Target, an archaeal BFN domain-containing protein (possibly a single domain of it): MNDHEDLMETPVPVRVKGVYIAESDESNPAPVVLLEDEKGRIVPIFVGLSEAISIHHALSGELAPRPMTHDLFISTLESLSASITNALIDDLDGGIYYARLTIKSDSKKNEIDARPSDCLALALRAKASIEVRERVVADASISKSDAEKLISIENYLQ

Starting design, a 65-residue minibinder: QSFFDFDDNYSFAAFLQIMAADGGNVSLPAAKKLYEKYRGLSPSELRRRVARMLRLAYRRRLRRR

Predicted complex (target, then binder):
Amino acid sequence: MNDHEDLMETPVPVRVKGVYIAESDESNPAPVVLLEDEKGRIVPIFVGLSEAISIHHALSGELAPRPMTHDLFISTLESLSASITNALIDDLDGGIYYARLTIKSDSKKNEIDARPSDCLALALRAKASIEVRERVVADASISKSDAEKLISIENYLQ
Amino acid sequence: QSFFDFDDNYSFAAFLQIMAADGGNVSLPAAKKLYEKYRGLSPSELRRRVARMLRLAYRRRLRRR
């Protein structure tokens, strides 16, 4: 009975496939981050433009202007001898994703509630593991054909 | 009357930027559903409704932990 519920709570490793622009009828972009698990399931997360640029910069290493806030955050943790080890997107409730960061300092672990967009931007910089609970992947994943309709943010920024 | 009661529409992208500004990272189906639900509100009404919705959702998350 509870084995199915336990599997649904299991963290699933994902990678950030990229940052994209969803089609829009207006001039404003709608940035979306695509996460991909080892089975090829794709989870889309809508984020703000500044967070999208920060995530894209962390992925590409481009010299384009980027938010300094996420870099400052990493440097601040390092100055305190702390490191980010994991980002987990652990819930989707009312259509809103929730996430937490795991931070280690002196063999102690702390979990901090944070927006998925910030968790991803920071985890990429820290080279931390990124995971999504199975329940969230199963609920939120989109088809590959829908994912293929999206345009990379790199093409938009050019 | 129309001077004070603007029937402003916002693009889907503009709506999502308001959601993200208040910390709401949303799924694709929810983005579409919420946009359809709220698109008739004025910009000030939208911002208030989104802020309230996100605060209540976050309080639910804290209670579940």

The site lay mostly on the target's strands, around F46, the stretch from D90 to R100, and D113, and extended to R115 and S117. The binder met it with three helices and the loop joining the first two. All structures were computed, and calculation, not experiment, decided whether each change strengthened, weakened or maintained binding.

## Mutant 1: A13S and A31K

The binder's A13, in helix 1, lay against the target's N28, P29 and A30, while its A31, in helix 2, rested on the target's F46. Together, A13S and A31K gave a large predicted loss. No reliable placement on the target emerged. Polar groups may have suited these close contacts poorly, but neither mutation could be singled out.

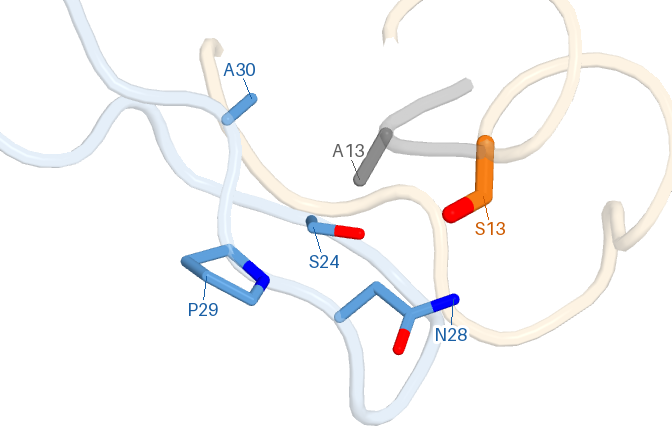
A13S near target N28, P29 and A30, with the old side chain gray, the new one orange and target residues blue. In every panel, a dashed line is a polar contact in that particular model; the text follows the consensus of the predictions, so the two can differ.

## Mutant 2: S11H and S27L

The binder's loop residue S11 had no consistent partner. Its S27 touched the target's L92 and Y97 and shared a backbone hydrogen bond with target G95. With S11H and S27L, the design was expected to be a much weaker binder, and its position was uncertain. Leucine may have crowded the loop, although histidine could also have contributed.

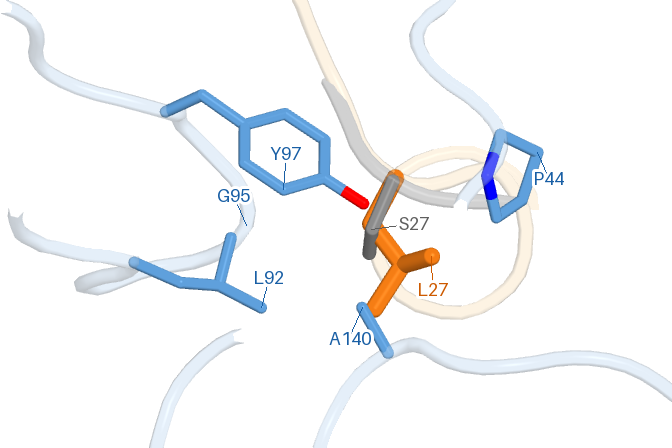
S27L beside target L92, G95 and Y97.

## Mutant 3: N25E

The binder's loop residue N25 touched the target's I45 and P116 and hydrogen-bonded to F46, Y97 and S117. N25E came out ahead in the prediction and became the best design so far. Glutamate kept the bonds to Y97 and S117 and now lay against V47 and R115. A carboxylate probably suited the nearby positive arginine and S117's hydrogen-bond donors, although no salt bridge appeared.

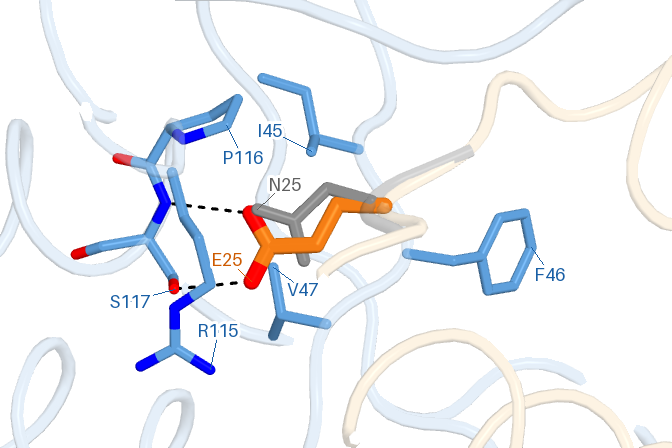
N25E among target V47, R115, P116 and S117.

## Mutant 4: E25L and A31Q

The binder's E25 hydrogen-bonded to both the backbone and side chain of target S117, and its A31 sat on target F46. The combination of E25L and A31Q was strongly disfavored by the calculation. Leucine touched R115 and P116 but could not bond to S117, and glutamine only grazed F46. Binder V26 also lost its backbone bond to F46. The missing hydrogen bonds plausibly mattered, though the two mutations were not separated.

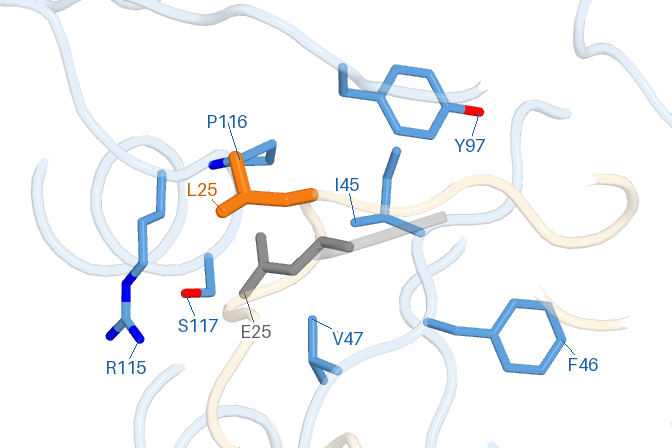
E25L near target R115, P116 and S117.

## Mutant 5: A20V

In helix 1, the binder's A20 touched the target's V47. A20V was predicted to be tolerated, with essentially no change, and was not kept. Valine reached G48 as well as V47, so there seemed to be room for a slightly larger side chain but little reward for it.

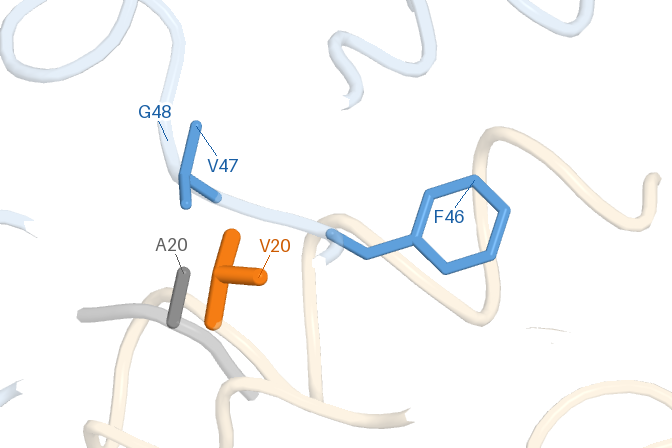
A20V beside target V47 and G48.

## Mutant 6: Q17I

The binder's Q17, also in helix 1, only brushed the target's P29, P31 and V47 to L49. Q17I was predicted to be severely damaging, leaving no dependable model of the complex. Such light contacts did not readily explain this. However, glutamine had bonded to the target's L49 backbone in the starting design, something the branched, nonpolar isoleucine side chain could not do.

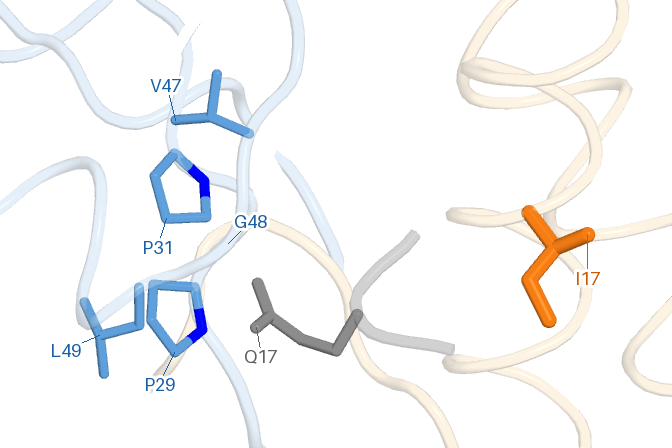
Q17I near target P29, P31, V47, G48 and L49.

## Mutant 7: E25Q

The binder's E25 lay against the target's V47, R115 and S117. The E25Q mutant came out behind in the prediction. Glutamine preserved the hydrogen bonds to Y97 and S117 but touched P116 in place of R115. Because the two side chains were nearly the same shape, this suggested that the negative charge itself was useful.

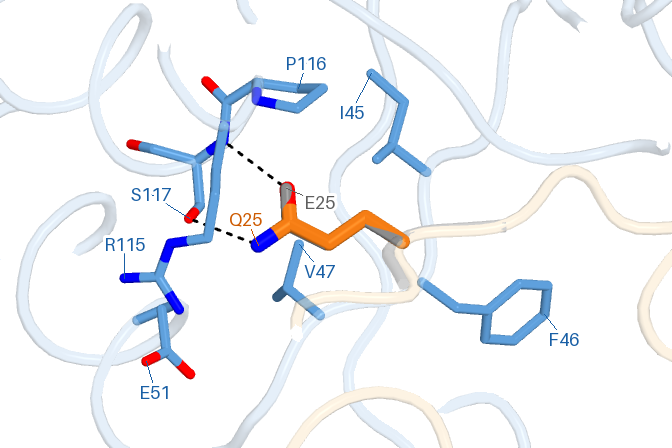
E25Q among target V47, R115, P116 and S117.

## Mutant 8: E25W and L62R

E25W replaced the binder's hydrogen-bonding partner for target S117, while L62R changed a helix 3 residue with no lasting target contact. The result was a large predicted loss, with no trustworthy binding position. Tryptophan's bulk and lack of charge were the likelier cause, but L62R was never tried alone.

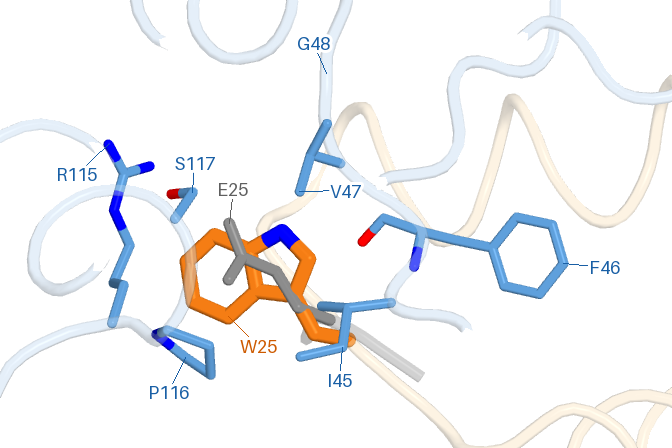
E25W near target V47, R115 and S117.

## Mutant 9: F12Y and V26I

The binder's F12, in helix 1, had no regular target contact. Its loop residue V26 touched the target's F46, G95 and I96 and bonded to the F46 backbone. The mutant carrying F12Y and V26I was expected to be a stronger binder and became the best design so far.

Isoleucine retained valine's contacts, while tyrosine just skimmed F46. The binder's L16, L28 and P29 gained contacts with the target's A30, P44 and A140, respectively, though some other contacts disappeared. Snugger nonpolar packing was a possible reason, but neither mutation could be credited alone.

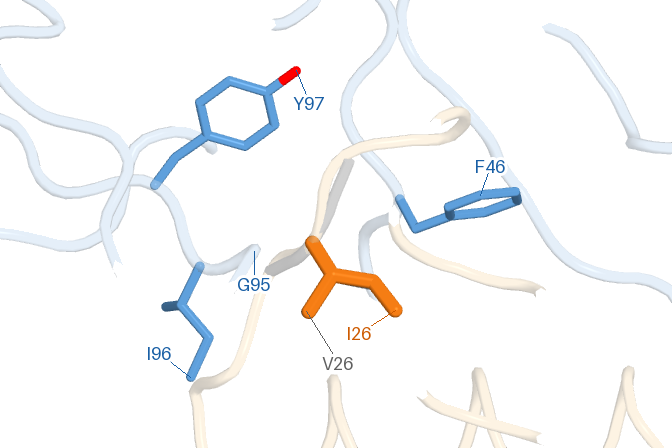
V26I against target F46, G95 and I96.

## Mutant 10: R61Y

In helix 3, the binder's R61 formed salt bridges with the target's D90 and D113 and lay against Y98, close to the like-charged R100. R61Y was disfavored by the calculation. Tyrosine hydrogen-bonded to D90 and touched D91 and Y98, but these neutral contacts apparently could not replace the salt bridges.

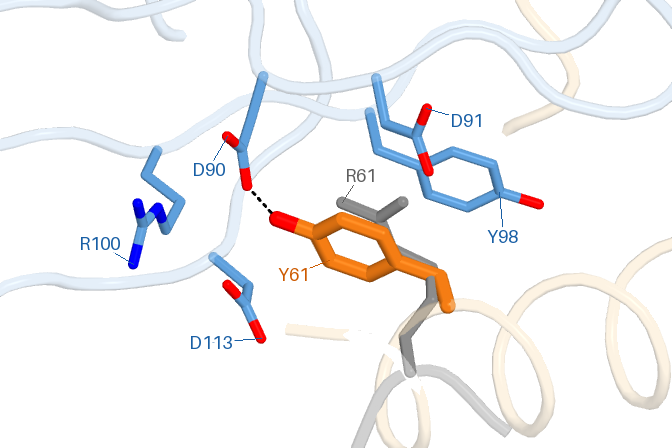
R61Y among target D90, D91, Y98 and D113.

## Mutant 11: S27Y and M53Y

The binder's S27 sat against the target's L92 and Y97, and its M53, in helix 3, lightly touched I96 and Y98. S27Y with M53Y came out far behind in the prediction. Y27 additionally reached target A140, and Y53 bonded to the G94 backbone. The binder shifted, however, and its I26 and L28 lost their packing on target F46 and P44, respectively. One or both rings may have displaced it.

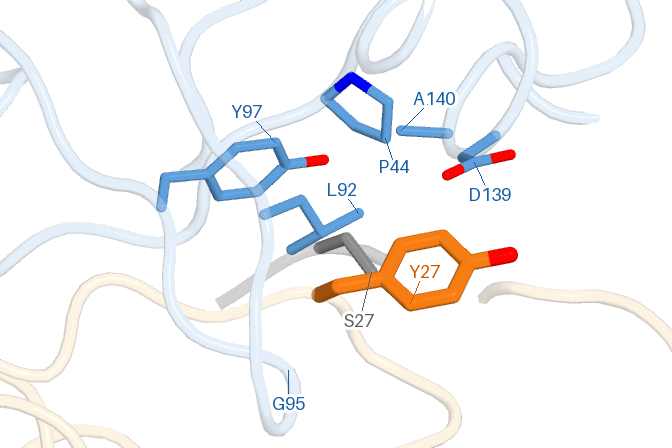
S27Y near target L92, G95, Y97 and A140.

## Mutant 12: A57S

The binder's A57, in helix 3, rested on the target's Y98. A57S left predicted binding about the same and was not carried forward. Serine hydrogen-bonded to target D93 and Y98, while binder L54 lost contact with Y98. The new bonds may only have offset the lost packing and the cost of taking a hydroxyl out of water.

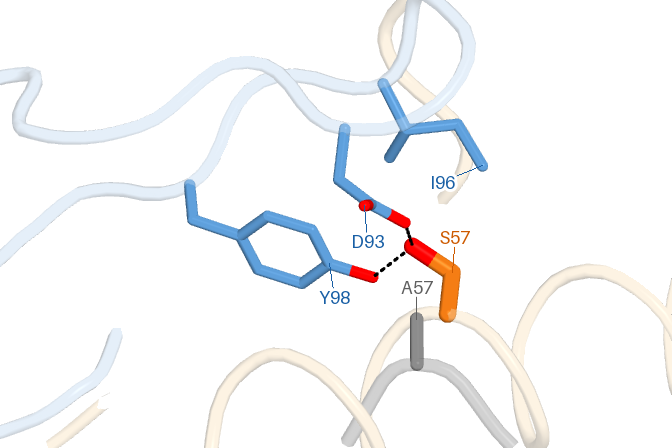
A57S beside target D93 and Y98.

## Mutant 13: L28M and L54V

In helix 2, the binder's L28 touched the target's P44, F46 and I142, and in helix 3 its L54 touched I96 and Y98. Together, L28M and L54V were predicted to be advantageous, giving a new best design so far.

Methionine kept leucine's partners and also reached L150, whereas valine made only faint contact. Binder Q17 exchanged a hydrogen bond to the target's P29 backbone for bonds to the V47 and L49 backbones. The flexible methionine may have filled its nonpolar patch better, but its effect was not isolated.

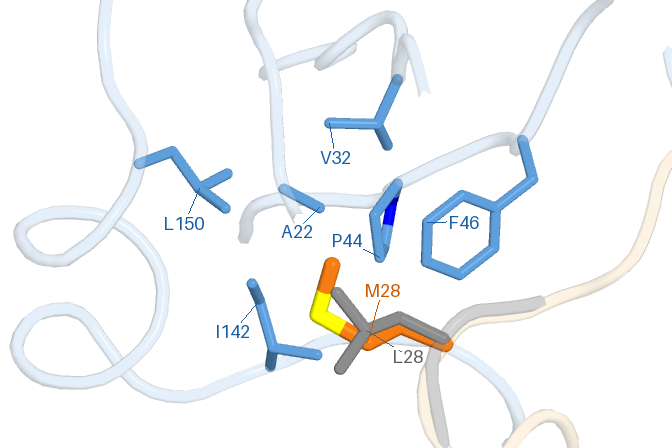
L28M among target P44, F46, I142 and L150.

## Mutant 14: L34R and R61F

The binder's L34, in helix 2, grazed the target's G94 and G95, and its R61 bridged D90 and D113. With L34R and R61F, the design was expected to be a far weaker binder. R34 bonded to the G94 backbone, but F61 merely touched D113, and binder Q17 lost its bonds to V47 and L49. Removing the salt bridges probably accounted for part of the loss.

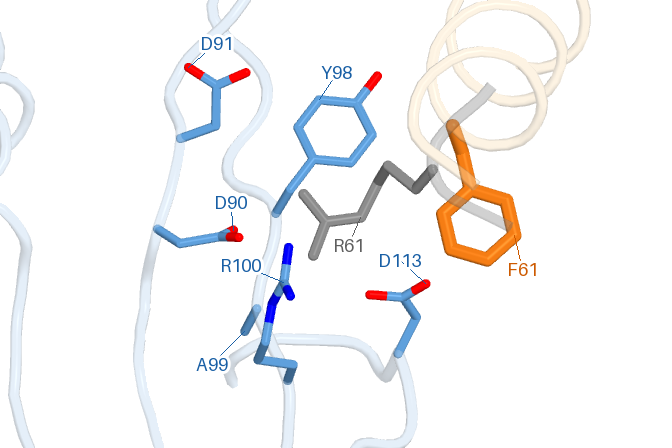
R61F near target D90, Y98 and D113.

## Mutant 15: A57S

A57S was tried again, now alongside M28 and V54, with the binder's A57 still resting on target Y98. This time there was a predicted loss. Serine again bonded to target D93 and Y98, but the binder's distant Q17 lost its bonds to V47 and L49 and returned to P29. A subtle repositioning may have made the same mutation costlier in this background.

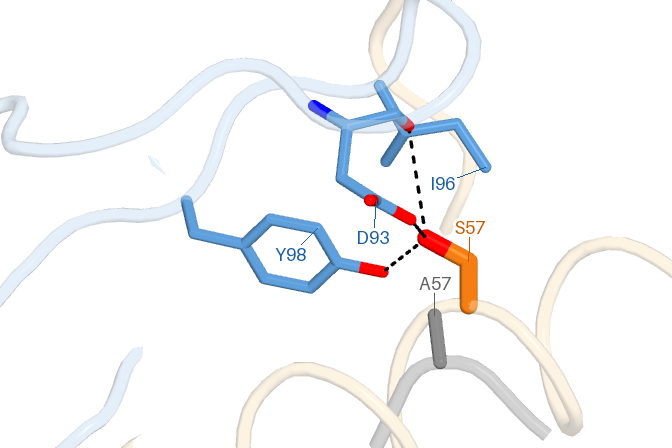
A57S near target D93, I96 and Y98.

## Mutant 16: Y12F and R61Y

The binder's Y12 now lay against the target's E23, and its R61 still paired with D90 and D113. Y12F with R61Y came out behind in the prediction. Phenylalanine kept the E23 contact, while tyrosine again traded the salt bridges for a hydrogen bond to D90. Since R61Y had been disfavored alone, it was the likelier cause.

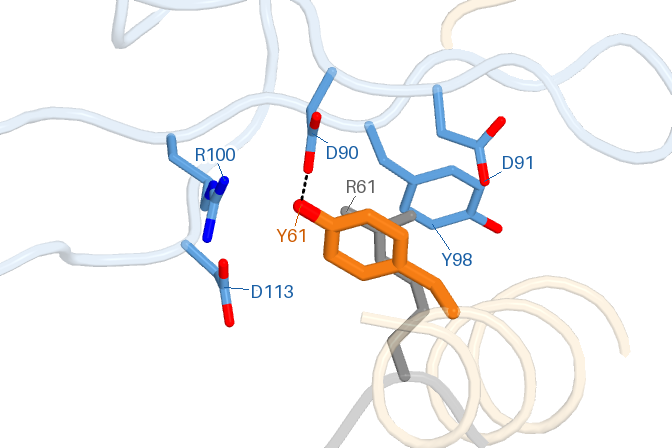
R61Y beside target D90, D91, Y98 and D113.

## What this target wants

The best design overall was mutant 13, which carried F12Y, N25E, V26I, L28M and L54V: QSFFDFDDNYSYAAFLQIMAADGGEISMPAAKKLYEKYRGLSPSELRRRVARMVRLAYRRRLRRR

It came out far ahead of the starting design in the prediction, with a confidently modelled interface.

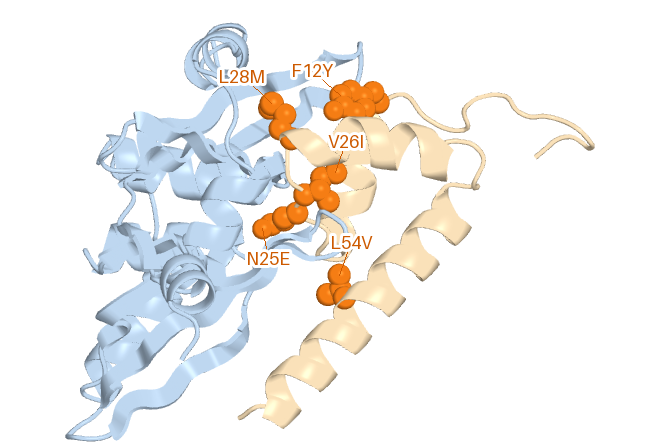
The final complex, with the target pale blue, the binder pale orange and the side chains changed from the start as orange spheres.

The predictions favored a binder loop at positions 25 to 27 whose backbone bonded to the target's Y97, F46 and G95. Glutamate was the preferred residue at 25, bonding to target S117 near R115. Nonpolar side chains suited the surface around target F46, with isoleucine at binder position 26 and methionine at 28, although each arrived with a second mutation. Binder Q17 supplied hydrogen bonds to exposed target backbone, and binder R61 supplied a positive charge between target D90 and D113.

The calculations argued against neutral replacements for the binder's E25, isoleucine at 17 and aromatic rings at 61. Small residues looked safest at 13, 27 and 31, though that evidence came only from double mutants. Valine at 20 and serine at 57 added contacts without any predicted gain, so extra contacts seemed less valuable than preserving the loop's fit and the charge pairing.